# Designing an antibody Fv against a Ruminococcus rhodanese-like protein

The site on this rhodanese-like domain-containing protein from Ruminococcus posed a problem of mixed chemistry. Along a helix and the loop after it, aromatic rings lay among acidic and basic side chains and exposed backbone groups. A binder had to cover the nonpolar surfaces without stranding their polar neighbors. All structures and binding outcomes here were computed predictions, with no experimental measurement behind them.

Target sequence: MSELEMISAKMLDAYRKRNDTLLIDLRSAEEYFRYHIPGARHIDYEDTEALFGLPKNKEIILYCERGASSMARAKEMAKSGYNVKSMIGGIHAYRADASH

Starting Fv: VH: DVQLQESGPSLVKPSQTLSLTCSVTGDSIANGSWSWIRKFPGNRLEYMGYVEHDGETVYNPSLKSRISITRDTSKNQYYLDLNSVTTEDTATYYCANGGSEYWGQGTLVTVSA VL: DIVLTQSPATLSVTPGNSVSLSCRASQSVNKYLHWYQQKSHESPRLLIKYASTRASGIPSRFRGRGRGTRFRLSINSVETEDFGMYFCQQLSPDISTFGGGTKLEIK

Residues are numbered sequentially along each chain, not by an antibody convention. In the starting model, the light chain covered target A29, E30, F33 and H42, while the heavy chain hydrogen-bonded to the backbone of target F33, R34 and H36. Each variant was made from the best design so far, called the incumbent, and compared with it.

Variant 1. When light-chain Y50R was made, predicted recognition of the target deteriorated sharply. The CDR-L2 tyrosine had rested against A29, E30 and F33 in the target helix. The variant could not be placed reliably, so the arginine's contacts were unknown, although losing the ring was a plausible cost. The starting design remained the incumbent.

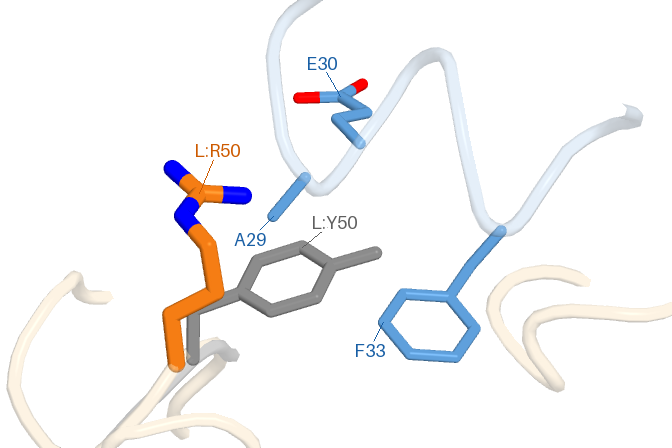
Light-chain Y50R is laid onto the earlier design's pose near target A29, E30 and F33, with the old side chain gray, the new one orange and target residues blue. Here and below, any dashes link polar atoms that lie close in one sampled model; a bond that most other predictions lack is treated as absent in the text.

Variant 2. The binder with heavy-chain S33I and light-chain K31Y was predicted to outbind the incumbent by a wide margin. In CDR-H1, isoleucine kept the backbone-to-backbone hydrogen bond with target R34 and traded serine's side-chain bond for packing against target Y35. In CDR-L1, tyrosine exchanged a salt bridge to target D44 for a hydrogen bond and lay against target A29 and D44. Heavy-chain H53 also engaged target Y35, and heavy-chain E101 met target R34. Broader packing probably helped, but neither replacement could be credited alone. Both were carried forward.

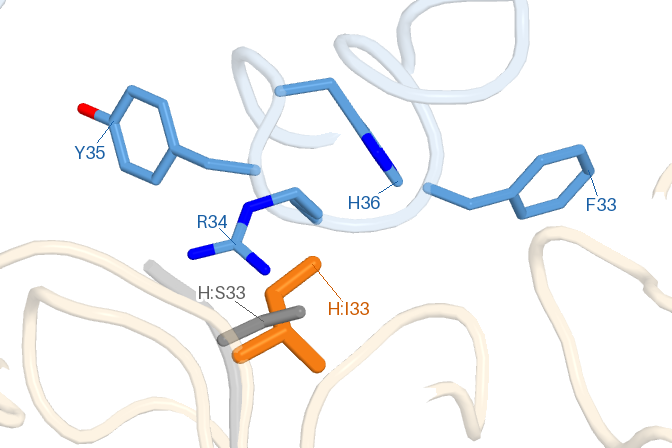
Heavy-chain S33I is shown with target F33, R34, Y35 and H36.

Variant 3. The thing to know about heavy-chain A30I and D54N was that together they strengthened the predicted interaction. The CDR-H1 isoleucine grazed target Y35, where alanine had made no steady contact. The CDR-H2 asparagine brushed target R16 as well as P38, which aspartate had also skimmed. Such faint contacts explained little, and the benefit may have come through heavy-chain H53, which now packed against target Y94 and hydrogen-bonded to it. This variant became the incumbent.

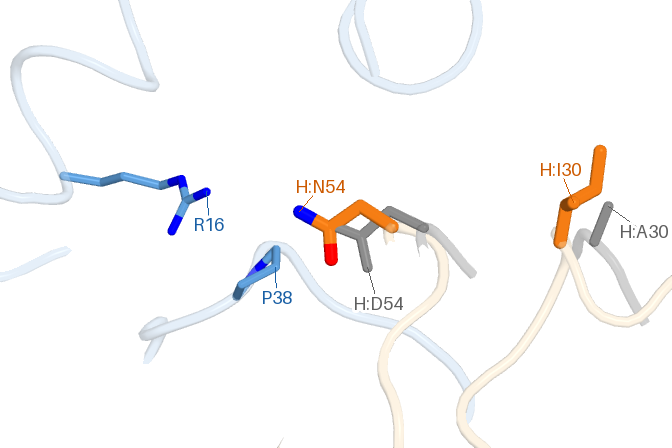
Heavy-chain D54N and A30I are shown with target R16 and P38.

Variant 4. With heavy-chain Y50R and light-chain Y50S, modelled binding weakened greatly. The CDR-H2 arginine lost a marginal contact with target H36. The serine only just reached target A29, whereas tyrosine had covered target A29, E30 and F33. A new salt bridge between light-chain R67 and target D47 did not compensate. Uncovering the helix seemed the likelier cause, though the replacements were not separated. Neither was kept.

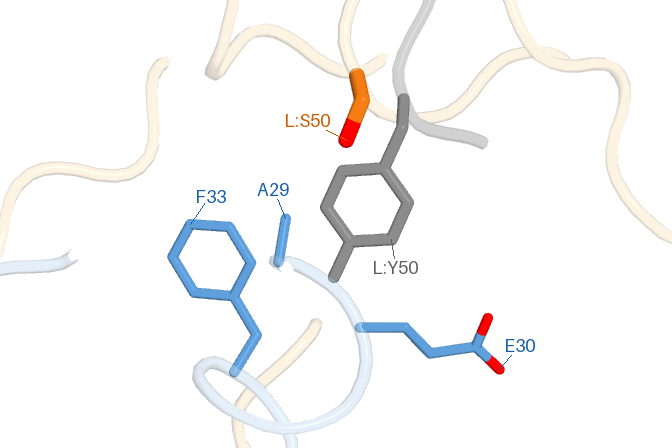
Light-chain Y50S is shown with target A29, E30 and F33.

Variant 5. For light-chain Y31E, the predicted outcome was a large loss of affinity. Tyrosine had lain against target A29 and D44 and hydrogen-bonded to the latter, while glutamate found no steady partner. The replacement removed a ring and put a negative charge near an acidic residue, so lost packing and repulsion were both reasonable explanations. The tyrosine stayed.

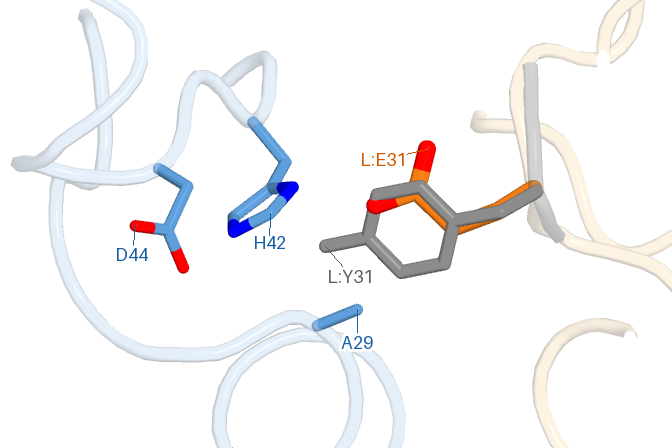
Light-chain Y31E is shown with target A29, H42 and D44.

Variant 6. With light-chain Y50R in place, this time on the newer incumbent, predicted binding fell steeply. Arginine formed a salt bridge with target E30, but the tyrosine's packing on the helix disappeared, as did the backbone hydrogen bond between heavy-chain G99 and target F33. A complementary charge was apparently a poor substitute for a broad aromatic face, and the incumbent stood.

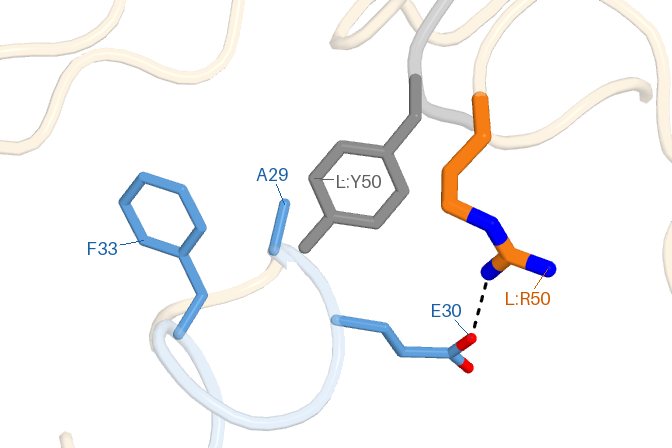
Light-chain Y50R is shown with target A29, E30 and F33.

Variant 7. When heavy-chain Y50W and light-chain L91Y were made, computed recognition deteriorated severely. Tryptophan lost the faint contact with target H36, while the CDR-L3 tyrosine met target F33 as leucine had. Farther off, heavy-chain I33 lost its backbone bond and packing with target R34, and heavy-chain N31 lost its hydrogen bond to target R95. One or both larger side chains may have shifted the fit. The pair was dropped.

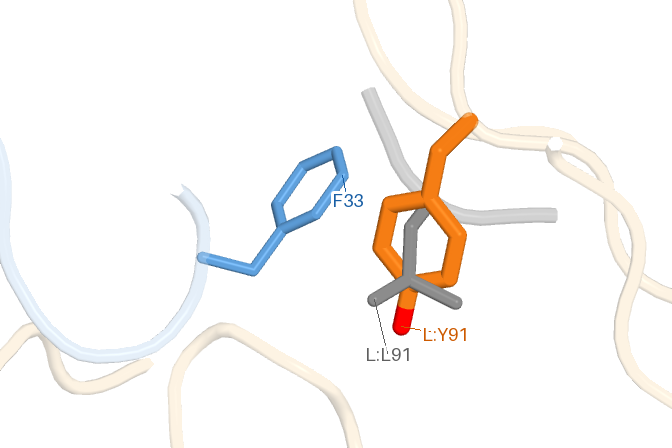
Light-chain L91Y is shown with target F33.

Variant 8. The binder with heavy-chain G98R and light-chain Y32F was predicted to fall far short of the incumbent. In CDR-H3, arginine pressed against target F33, which glycine had hardly reached. In CDR-L1, phenylalanine still met target A29 and H42, but lacked the hydroxyl to hydrogen-bond with that histidine and no longer covered target F33. Heavy-chain I33 lost its hold on target R34, and heavy-chain E56 came off target P38. The blame could not be divided, and neither replacement was kept.

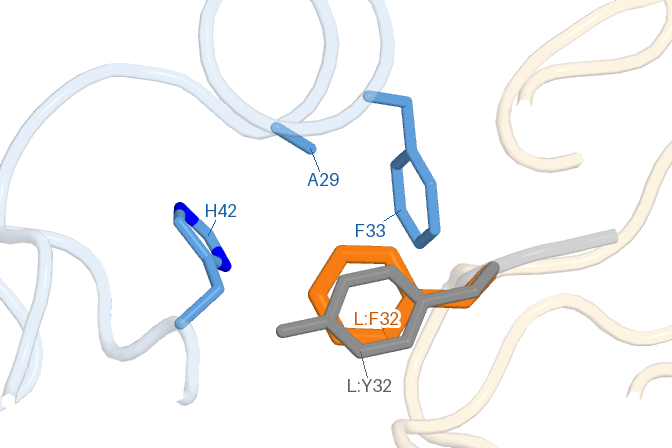
Light-chain Y32F is shown with target A29, F33 and H42.

Variant 9. With heavy-chain G98K, predicted binding held about steady. Lysine added packing against target F33 and a hydrogen bond to target H36, while heavy-chain I33 and E56 lost the same contacts as in variant 8. Gains and losses seemed to cancel, which suggested that those shared losses alone had not caused the earlier steep fall. The incumbent kept its glycine.

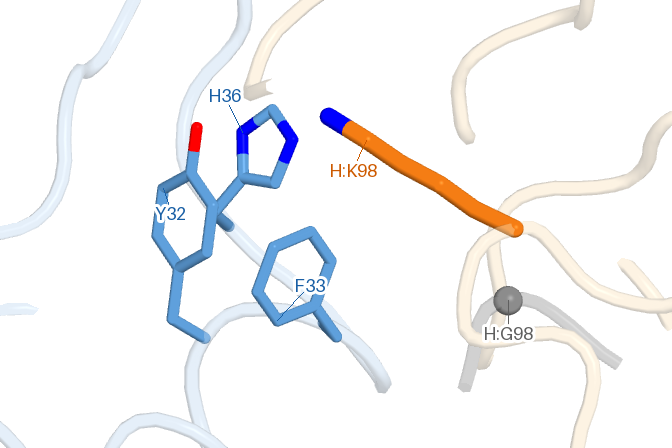
Heavy-chain G98K is shown with target Y32, F33 and H36.

Variant 10. The point about heavy-chain I30L was that it left the predicted interaction essentially alone. Leucine skimmed target Y35 just as isoleucine had. At the rim of the interface, the branching of a nonpolar side chain apparently mattered little. Isoleucine was retained.

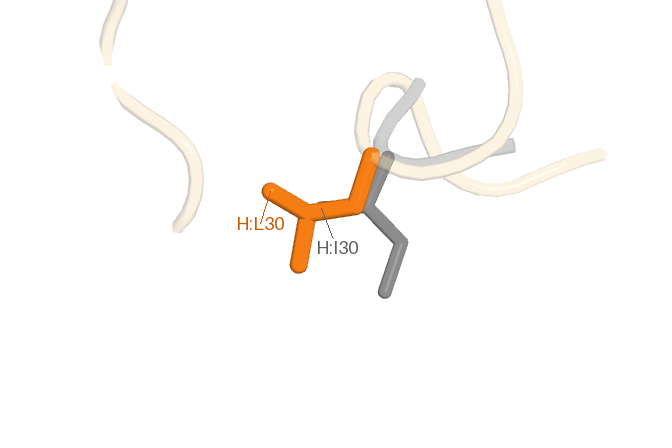
Heavy-chain I30L is shown with no target residue close enough to be drawn.

Variant 11. For heavy-chain G98W with light-chain Y31H, the prediction was a major loss of affinity. Tryptophan lay against target Y32, F33 and H36, reaching well beyond glycine, but histidine kept none of the tyrosine's contacts with target A29 and D44. Heavy-chain I33 also lost its backbone bond to target R34 and its packing against target R34 and Y35. The new aromatic contacts seemed unable to repay the losses on both chains, and the variant was discarded.

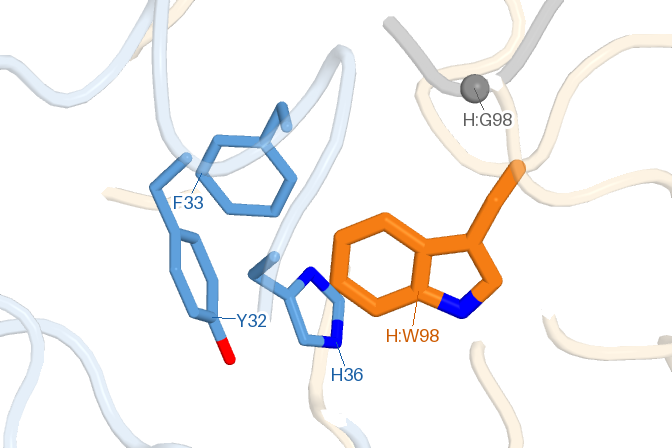
Heavy-chain G98W is shown with target Y32, F33 and H36.

Variant 12. With heavy-chain I33E in place, computed binding fell. Glutamate preserved the backbone bond to target R34 and the contact with target Y35, and added a hydrogen bond to the backbone of target H36. However, isoleucine's packing against target R34 and H36 was gone, and heavy-chain H53 lost contacts with target P38 and Y94. Nonpolar coverage appeared to be worth more here than an extra polar bond, so isoleucine stayed.

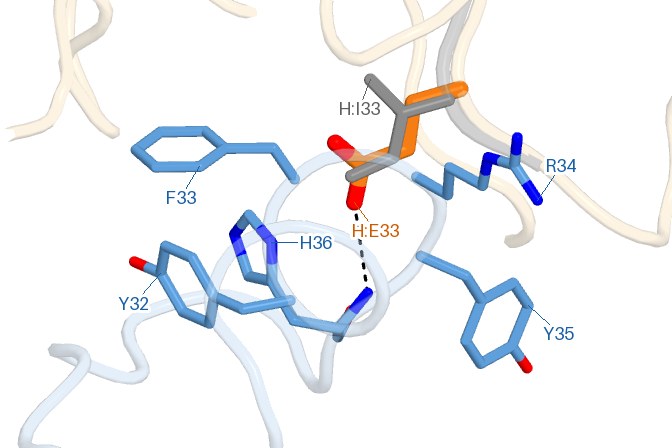
Heavy-chain I33E is shown with target Y32, F33, R34, Y35 and H36.

Variant 13. When heavy-chain E52D and G98L were made, predicted recognition deteriorated. The shorter CDR-H2 aspartate scarcely reached target P38, against which glutamate had rested. Leucine gained packing on target F33, but heavy-chain I33 again lost its backbone bond to target R34. That loss accompanied every replacement of heavy-chain G98, suggesting that a side chain there disturbed the backbone pairing. The incumbent was unchanged.

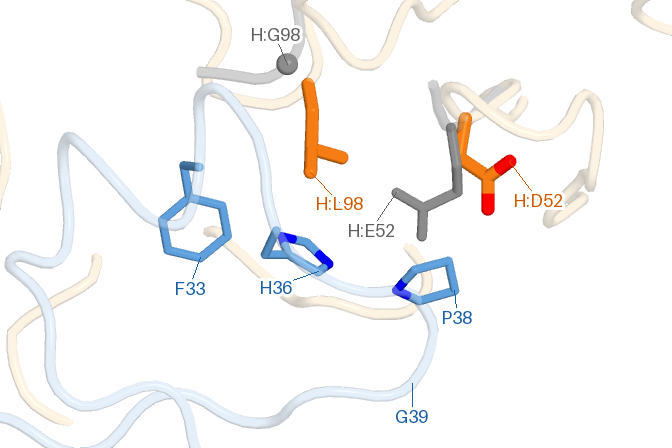
Heavy-chain E52D and G98L are shown with target F33, H36, P38 and G39.

Variant 14. The binder with heavy-chain N31S and E101Y badly underperformed the incumbent in predicted binding. The CDR-H1 serine lost asparagine's hydrogen bond to target R95 and merely brushed target Y35. The CDR-H3 tyrosine lay against target E30 and removed a like-charge pairing with it, but surrendered glutamate's salt bridge and packing with target R34. Either lost polar link could have outweighed that relief. Both replacements were rejected.

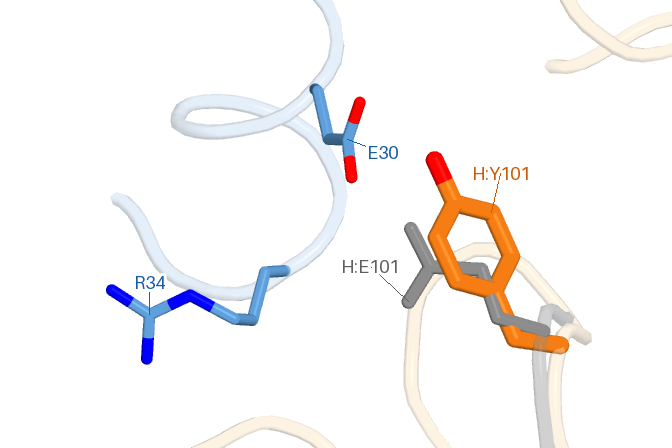
Heavy-chain E101Y is shown with target E30 and R34.

Variant 15. The thing to know about heavy-chain E52Y was that it strengthened the predicted interaction. Glutamate had rested only on target P38. Tyrosine kept that contact, extended over target H36 and hydrogen-bonded to it. A ring with a polar tip plausibly suited this loop of flat side chains and hydrogen-bonding groups. The gain came even though heavy-chain H53 lost its bond to target Y94, so that bond appeared dispensable. The replacement was carried forward.

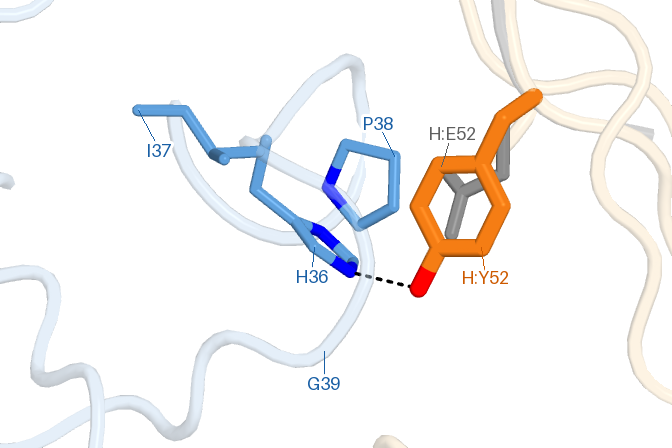
Heavy-chain E52Y is shown with target H36, I37, P38 and G39.

Variant 15 was the best design overall, combining heavy-chain A30I, S33I, E52Y and D54N with light-chain K31Y. It was predicted to bind far better than the starting Fv, and its interface was modelled with confidence.

Final Fv: VH: DVQLQESGPSLVKPSQTLSLTCSVTGDSIINGIWSWIRKFPGNRLEYMGYVYHNGETVYNPSLKSRISITRDTSKNQYYLDLNSVTTEDTATYYCANGGSEYWGQGTLVTVSA VL: DIVLTQSPATLSVTPGNSVSLSCRASQSVNYYLHWYQQKSHESPRLLIKYASTRASGIPSRFRGRGRGTRFRLSINSVETEDFGMYFCQQLSPDISTFGGGTKLEIK

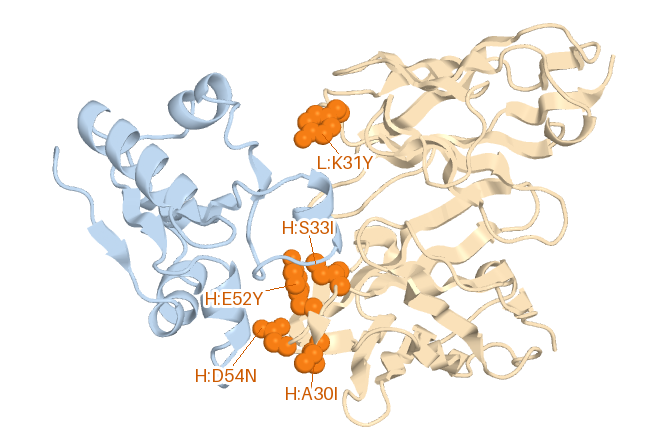
The whole final complex is shown with the target pale blue, the binder pale orange and the side chains that differ from the start as orange spheres.

Against this target, the predictions favored broad packing supported by well-placed hydrogen bonds. On the light chain, that meant tyrosines at positions 31, 32 and 50, which together covered target A29, E30 and F33 and bonded to target H42 and D44, with light-chain L91 also against target F33. On the heavy chain, it meant a nonpolar isoleucine at 33, a tyrosine at 52 and the original histidine at 53, spread over target R34, Y35, H36 and P38. Backbone bonds from heavy-chain I33 and G99 anchored the modelled fit. Salt bridges joined heavy-chain E56 to target R16, heavy-chain E101 to target R34 and light-chain K49 to target E30, though none was tested alone.

The predictions disfavored charged replacements for light-chain Y31, light-chain Y50 or heavy-chain I33, even when a new salt bridge or hydrogen bond formed. No variant that enlarged heavy-chain G98 came out ahead. The favored designs added contact while preserving the backbone pairing and the tyrosine cover over the target helix.